The target is nucleoside triphosphate pyrophosphatase from Bacteria candidate phyla.

Target sequence: MTPSLILASGSPQRKRILEKLGIRFQAFPSRIDESHDGRTRVHAICKHIAFKKAQAVSESFATHWVLGVDTIVVLPSGTVCGKPESKKVARRMLREYSGRYCDVYSGIALVHHSSAKKMVRYEKTRLFFRSFSDEEIDAYLELDRWQGSSGAMTIEGVEGRWVKRIQGCYWNIVGLPVNSLKKMLTSRQVNQ

Starting binder sequence: MMTFEEVGDAIMLIQEIAGSNLEVFRELIEILKKRAPNLGIEIISIDEDDLDNVTGAVRYKDAQ

Predicted structure:
Amino acid sequence: MTPSLILASGSPQRKRILEKLGIRFQAFPSRIDESHDGRTRVHAICKHIAFKKAQAVSESFATHWVLGVDTIVVLPSGTVCGKPESKKVARRMLREYSGRYCDVYSGIALVHHSSAKKMVRYEKTRLFFRSFSDEEIDAYLELDRWQGSSGAMTIEGVEGRWVKRIQGCYWNIVGLPVNSLKKMLTSRQVNQ
Amino acid sequence: MMTFEEVGDAIMLIQEIAGSNLEVFRELIEILKKRAPNLGIEIISIDEDDLDNVTGAVRYKDAQ
Repeated sequence: MTPSLILASGSPQRKRILEKLGIRFQAFPSRIDESHDGRTRVHAICKHIAFKKAQAVSESFATHWVLGVDTIVVLPSGTVCGKPESKKVARRMLREYSGRYCDVYSGIALVHHSSAKKMVRYEKTRLFFRSFSDEEIDAYLELDRWQGSSGAMTIEGVEGRWVKRIQGCYWNIVGLPVNSLKKMLTSRQVNQ
Repeated sequence: MMTFEEVGDAIMLIQEIAGSNLEVFRELIEILKKRAPNLGIEIISIDEDDLDNVTGAVRYKDAQ
């Protein structure tokens, strides 16, 4: 029987994925500083932030397993994408993807405060894109879906439009590394 | 018009049905691979080394 979790996230997409998996949980968003040093490797960044989210919430739920997740989008140039502050920045991001790819990294952590147990993993998925015209980019930018999204896109907004191939787990792109989560939840650490 | 999310949903269901049975998993994946092109998606590969770590490559069949 899978244990009930505390999800240290307010993400509707992470909630939706846990529901699809049939996992019982309560959501309790974290309030940590998610900033990072640009010199640190991406997989280490997402693992660290995922752990900090879970650790912070676990102090309030000491006898529960607490799940933290952090998802980062990386351009082919190696640039970590935040939310674009303008259409100009968003257009530049989309042009960099065009005919190329982006990488989506998620860190995932399970923390149990009272036993001092933790597991931290990361998962990478690569999205490959067809080439887009400037007209296609401009049409997309008029939909106002780019403003609130890291990397100027959501998979739901682009998958049938621009994505030609996905290498890795789809759910990792959406926001939850399902394969890593399942492995952690079936471990003996969780099931003792 | 099958989407990448629907492929993801199908794989998730296959993992649930198969449990730890690699043979059942592989049979169900082969059925999905055969049916997906009729719906516009080609499944290029599935990494089956670990039932809990099912990843792979899929693409839209007519993508350039």

All structures and outcomes described here are computed predictions that have not been verified by measurement.

The first variant makes the changes F4M and E5K in helix 1 of the starting binder, the initial baseline. Binder Phe4 rests against target Glu159, Val163, Ile166 and Tyr170, while Glu5 forms a salt bridge with target Arg16, hydrogen-bonds to Tyr170 and touches Trp171. Predicted binding is reduced, and no reliable bound arrangement emerges. Lost aromatic packing, the charge reversal or both could be responsible.

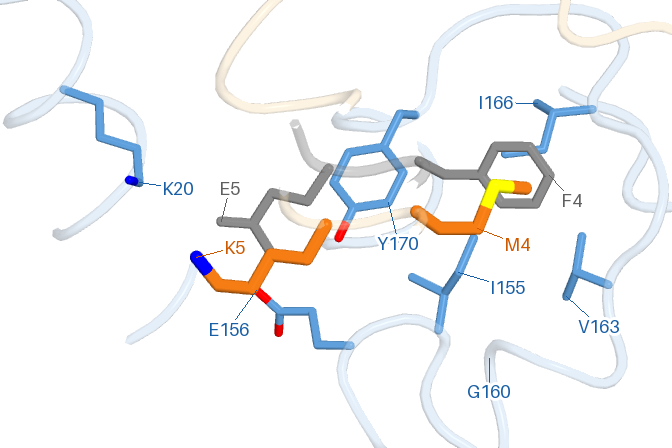
F4M and E5K near target Val163, Ile166 and Tyr170, with old side chains gray, new ones orange and target residues blue. These views use one predicted model apiece and draw its polar contacts as dashes; the text goes by what most predictions agree on, which may be fewer bonds.

The next variant combines E5D, D9E and Q64S. In helix 1, Glu5 pairs with target Arg16 and Asp9 with target Lys20, while the binder's terminal Gln64 grazes target Arg130. The combination reduces predicted binding and leaves the binder's placement uncertain. Both acids keep their charge, so altered reach may matter.

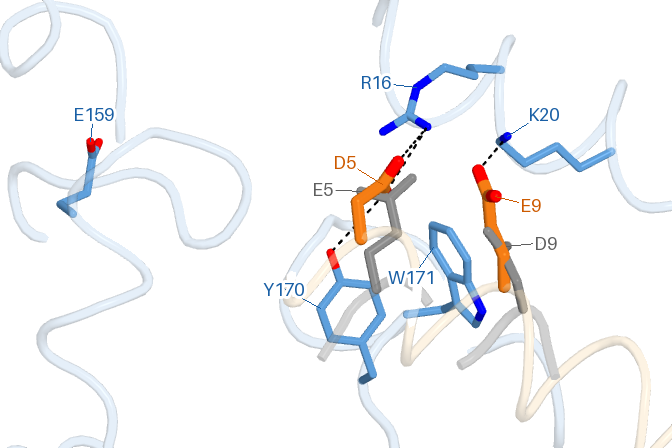
E5D and D9E beside target Arg16, Lys20, Tyr170 and Trp171.

G8L, Q15V and R59L alter lightly engaged positions. Gly8 and Gln15 in helix 1 skim target Trp171 and Asn179/Lys182, respectively, and Arg59 in strand 2 skims target Lys164 and Arg165. Predicted binding is reduced, with no dependable model of the complex. One possibility is that leucine crowds target Trp171.

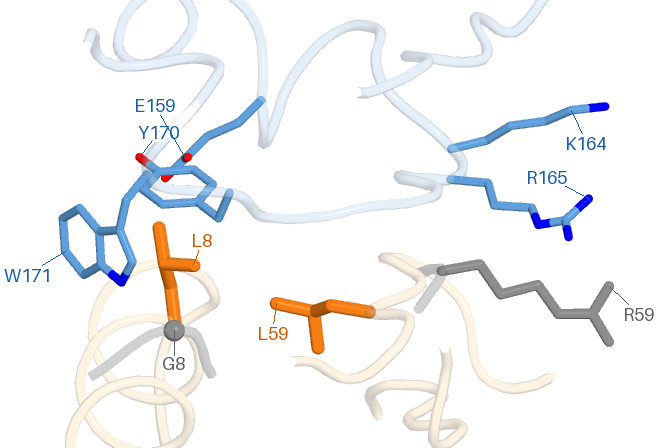
R59L and G8L overlaid on the baseline pose, near target Lys164, Arg165 and Trp171.

G8I alone replaces the binder glycine beside target Trp171. It reduces predicted binding, and the binder cannot be placed with confidence. A bulky, branched side chain probably prevents the close approach of helix 1 that glycine allows.

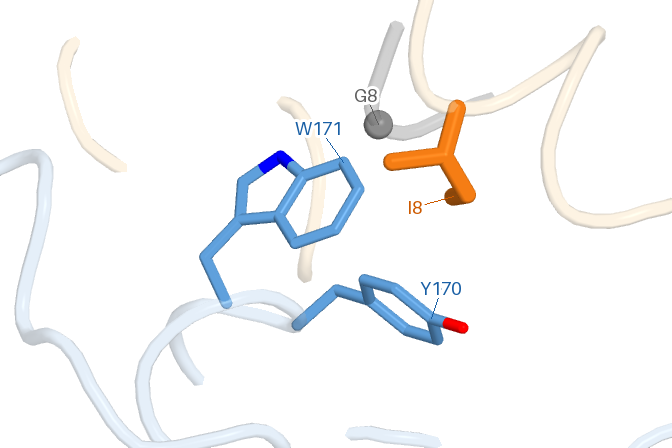
G8I next to target Tyr170 and Trp171.

E5Y, D9S and Q15E replace the helix 1 acids that pair with target Arg16 and Lys20, along with the glutamine near target Asn179 and Lys182. The result is reduced predicted binding, without a trustworthy pose. Removing both salt bridges at once is a plausible cause.

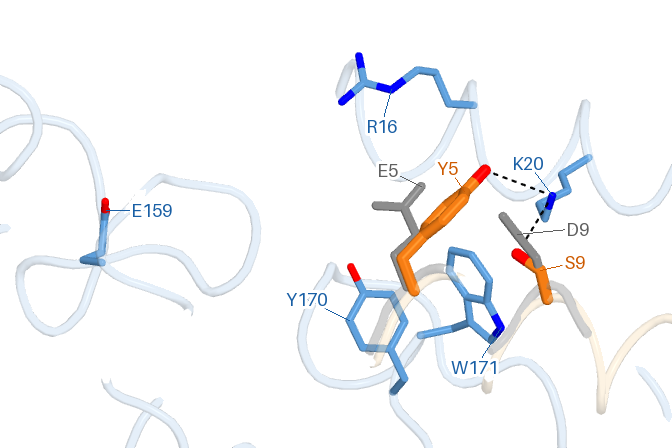
E5Y and D9S with target Arg16, Lys20, Tyr170 and Trp171.

Another variant joins E5Q, M12Y and G56F. Binder Glu5 pairs with target Arg16, Met12 in helix 1 lies against target Lys20, Leu21 and Trp171, and Gly56 in strand 2 shares a backbone hydrogen bond with target Gly168. Predicted binding is reduced, and the new contacts are unresolved. The added rings may be too large for these sites, though the lost charge could also contribute.

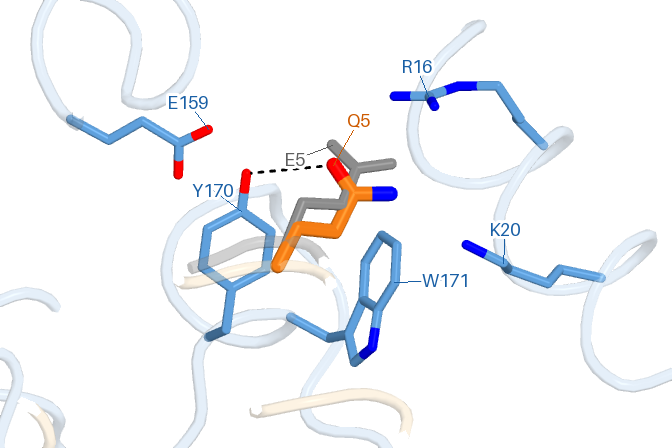
E5Q near target Arg16, Tyr170 and Trp171.

D9E and D52L come next. Binder Asp9 pairs with target Lys20 and touches Trp171, whereas Asp52, in a binder loop, only brushes target Asn179 and Lys183. Predicted binding is improved, and this variant becomes the baseline. Glu9 keeps both contacts, Leu52 stays near target Asn179, and binder Met12 trades target Lys20 for Val178. Glutamate's longer reach and greater helix preference may help, as may a nonpolar loop residue, but the effects are not separated.

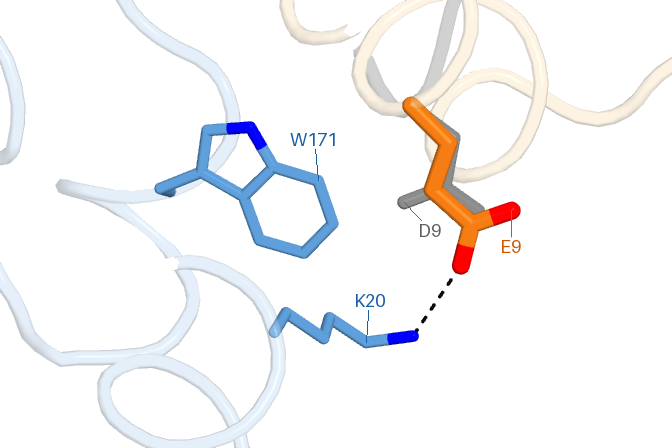
D9E beside target Lys20 and Trp171.

M12R, D49E and L52Y are applied together. Binder Met12 now sits among target Leu21, Trp171 and Val178, Asp49 in strand 1 has no lasting partner, and Leu52 grazes target Asn179. These changes reduce predicted binding and yield no clear docking arrangement. A charged arginine probably suits the hydrophobic patch poorly, although the other changes may share the cost.

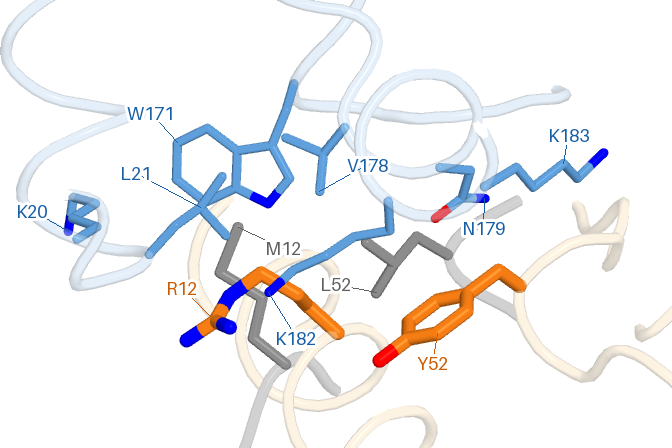
M12R and L52Y with target Leu21, Trp171, Val178 and Asn179.

V54A trims a strand 2 residue that has no persistent target contact in this baseline. Predicted binding is essentially unchanged, so valine stays. Ala54 also lacks a partner, but the binder shifts, bringing its Arg59 near the like charge of target Arg165 and its Tyr60 against target Ile166. The valine side chain seems to contribute little.

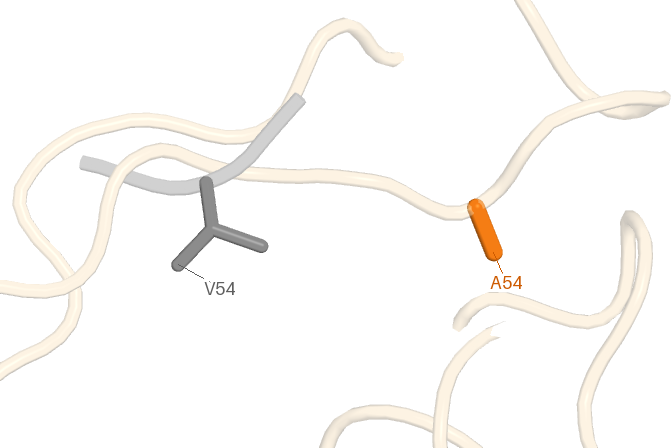
V54A with the old binder overlaid on the new pose and no target residue close enough to draw.

E5K on its own reverses the charge of binder Glu5, which here pairs with target Arg16 and Lys20, hydrogen-bonds to Tyr170 and touches Trp171. The change improves predicted binding and is carried forward. Lys5 lies against target Tyr170 and makes a backbone hydrogen bond to Glu159, despite approaching the positive Arg16. Binder Phe4 gains contact with target Arg165, and Met12 with target Lys20. This packing may offset the lost salt bridges, and the result casts suspicion on F4M in the first variant.

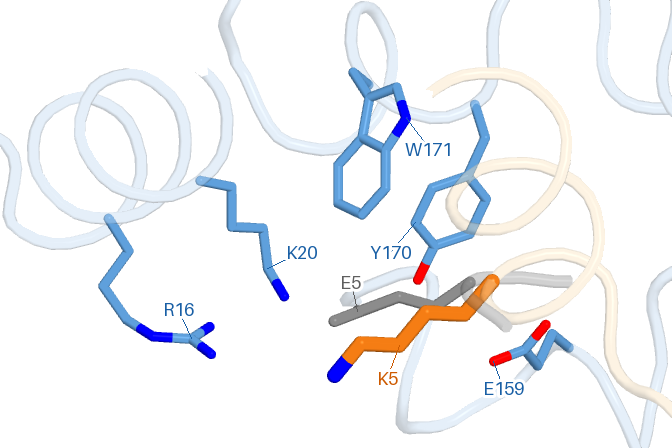
E5K among target Arg16, Lys20, Glu159 and Tyr170.

The following variant carries Q15E, L52M and A57L. Binder Gln15 hydrogen-bonds to target Lys182, Leu52 touches target Thr186, and Ala57 in strand 2 touches target Gln167. Predicted binding is reduced. In a shifted pose, Glu15 pairs with target Lys182, Met52 makes a backbone hydrogen bond to target Asn179, and Leu57 meets target Arg165. However, binder Val54 and Gly56 lose their backbone bonds to target Asn179 and Gly168, suggesting that the new contacts do not compensate for a displaced strand.

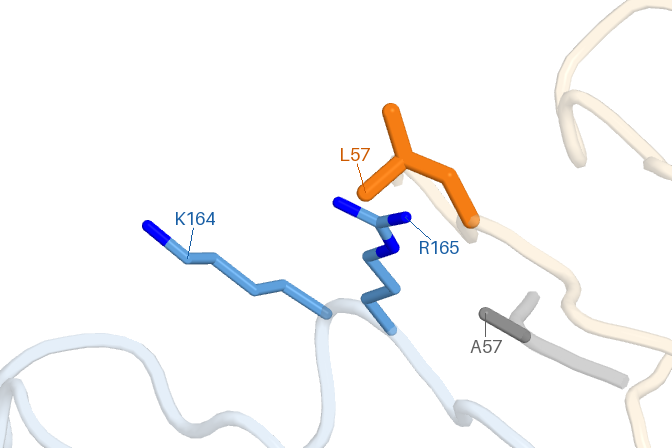
A57L near target Lys164 and Arg165, with the old binder overlaid on the new pose.

F4E and V58D introduce two acids. Binder Phe4 nestles among target Glu159, Val163, Arg165, Ile166 and Tyr170, and Val58 in strand 2 bonds backbone to backbone with target Ile166. Predicted binding is greatly reduced, and no credible pose remains. Burying charge in place of the phenyl ring is probably costly, and aspartate also forms strands much less readily than valine.

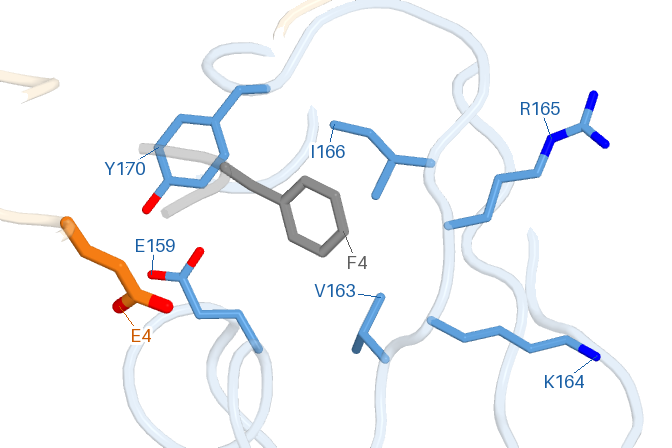
F4E overlaid on the baseline pose, among target Val163, Ile166 and Tyr170.

G8I and A57I enlarge two small binder residues. Gly8 now makes a backbone hydrogen bond to target Trp171, and Ala57 contacts target Gln167. The pair sharply reduces predicted binding, leaving the complex poorly defined. Crowding at position 8 would agree with the earlier result for G8I alone, though Ile57 may add to it.

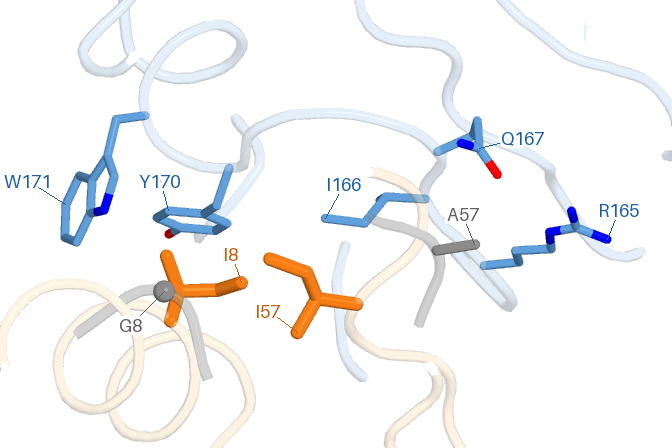
A57I and G8I overlaid on the baseline pose, near target Arg165, Gln167 and Trp171.

E27K, A57D and Q64D span the binder. Glu27 in helix 2 has no stable target contact, Ala57 touches target Gln167, and Gln64 brushes target Lys164. Predicted binding is improved, and all three changes enter the baseline. Asp57 forms a salt bridge with target Arg165, and binder Ile44 moves from that arginine to target Gln167. Since Lys27 and Asp64 have no steady partners, the new charge pair is the likeliest explanation, although it is not tested alone.

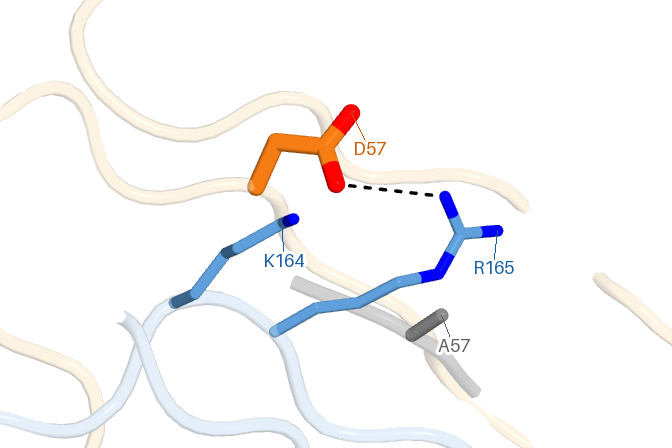
A57D beside target Lys164 and Arg165, with the old binder overlaid on the new pose.

K5E, M12T and Y60D are then combined. Binder Lys5 contacts target Glu159 and Tyr170, Met12 covers target Lys20, Leu21 and Trp171, and Tyr60 in strand 2 leans on target Arg130. Predicted binding is strongly reduced, with no reliable structure to inspect. Glutamate at position 5 is compatible with earlier baselines, so lost packing from the methionine or tyrosine seems the more likely cause of so large a drop.

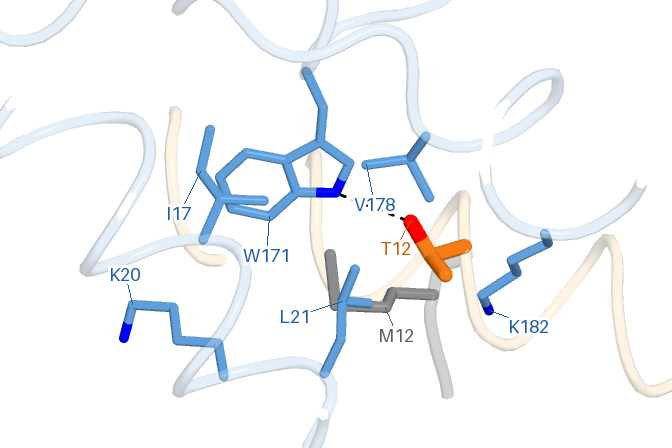
M12T near target Lys20, Leu21, Trp171 and Val178.

A further variant groups K5E with D49K and G56A. Binder Lys5 contacts target Glu159 and Tyr170, Asp49 touches target Lys183, and Gly56 shares a backbone hydrogen bond with target Ile166. This set improves predicted binding and becomes the baseline. Glu5 regains its bonds to target Arg16 and Tyr170, Ala56 bonds to the backbone of target Gly168, and Lys49 has no lasting partner. Binder Asp50 pairs with target Lys183 and Thr55 meets target Gly168, while binder Gly8, Gln15 and Ile44 lose contacts. A better-seated strand 2 may explain the gain, but no single change can be credited.

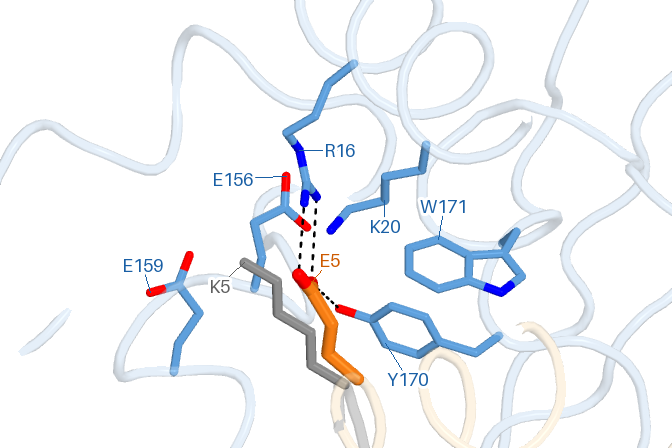
K5E among target Arg16, Glu159, Tyr170 and Trp171.

E5K is tested alone in this setting, replacing the glutamate bonded to target Arg16 and Tyr170. Predicted binding is about unchanged, and Glu5 is retained. Lys5 forms a salt bridge with target Glu156 and still lies against Tyr170, while binder Met12 loses contact with target Lys20. With both acidic and basic target residues nearby, this site apparently accommodates either charge.

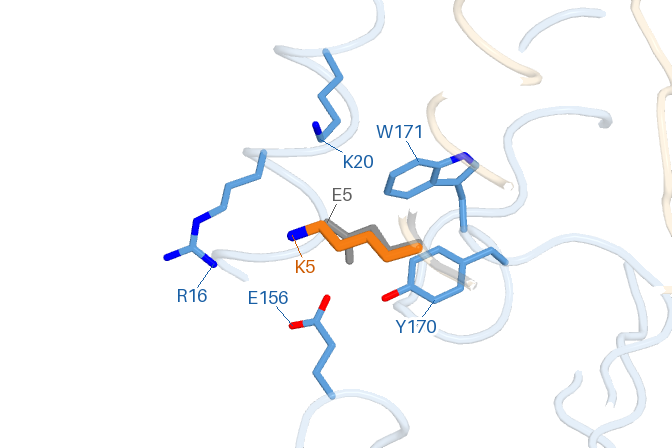
E5K with target Arg16, Glu156 and Tyr170.

M12E and Y60M alter helix 1 and strand 2. Binder Met12 rests on target Lys20, Leu21 and Trp171, while Tyr60 touches target Arg161 and bonds to the backbone of Lys164. A large reduction in predicted binding follows. Glu12 touches only target Leu21, and Met60 keeps the backbone bond but rests on target Lys164 instead of Arg161. Binder Glu5 exchanges its bonds to target Arg16 and Tyr170 for a salt bridge with Lys20, close to the negative Glu159. Charge on the hydrophobic patch probably unsettles helix 1, though losing the tyrosine may also matter.

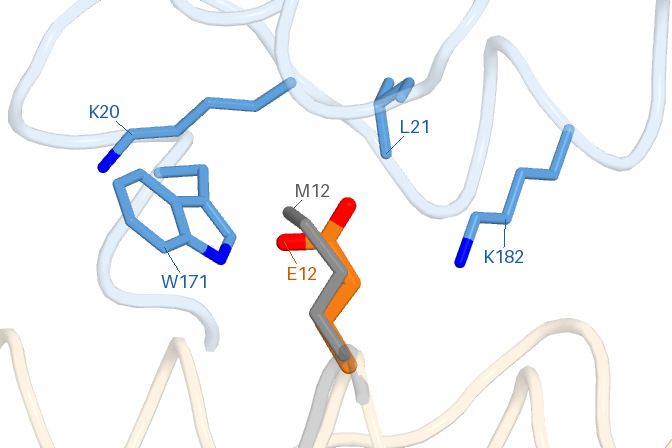
M12E beside target Lys20, Leu21, Trp171 and Lys182.

The best design overall carries D9E, E27K, D49K, D52L, G56A, A57D and Q64D. Its predicted binding is greatly improved over the start, and its interface is modelled with confidence.

Final binder sequence: MMTFEEVGEAIMLIQEIAGSNLEVFRKLIEILKKRAPNLGIEIISIDEKDLLNVTADVRYKDAD

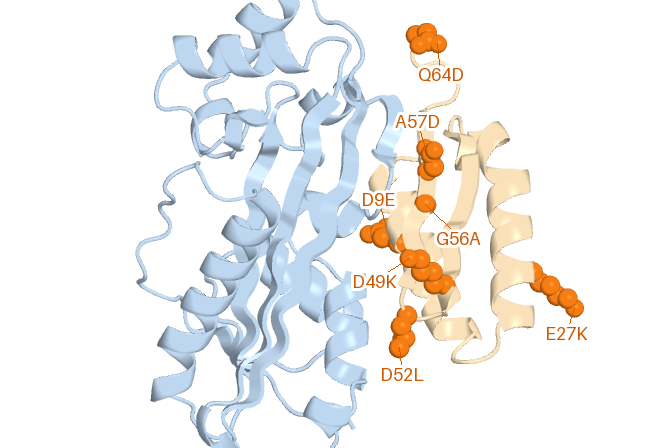
The final complex, with the target pale blue, the binder pale orange and side chains that differ from the start as orange spheres.

The predictions favor a binder that engages this target through a helix and a strand. On helix 1, they favor an aromatic Phe4 against target Val163, Ile166 and Tyr170, a tiny Gly8 beside target Trp171, and a flexible, nonpolar Met12 over target Leu21 and Trp171. An acid at binder position 9, glutamate in the best design, pairs with target Lys20. Position 5 accepts glutamate or lysine, both long enough to lie against target Tyr170, with the preference depending on the rest of the binder.

Along strand 2, the favored arrangement has backbone hydrogen bonds from binder Val54, Ala56, Val58 and Tyr60 to target Asn179, Gly168, Ile166 and Lys164, respectively. It keeps position 56 small and sets binder Asp57 and Asp50 opposite target Arg165 and Lys183, with binder Leu52 against target Lys182 and Thr186. The predictions argue against bulk at position 8. Less certainly, because these changes come in combinations, they also disfavor replacing Phe4 or Met12, especially with charged residues, placing aspartate at position 58 or 60, and gaining side-chain contacts at the expense of the strand's backbone pairing.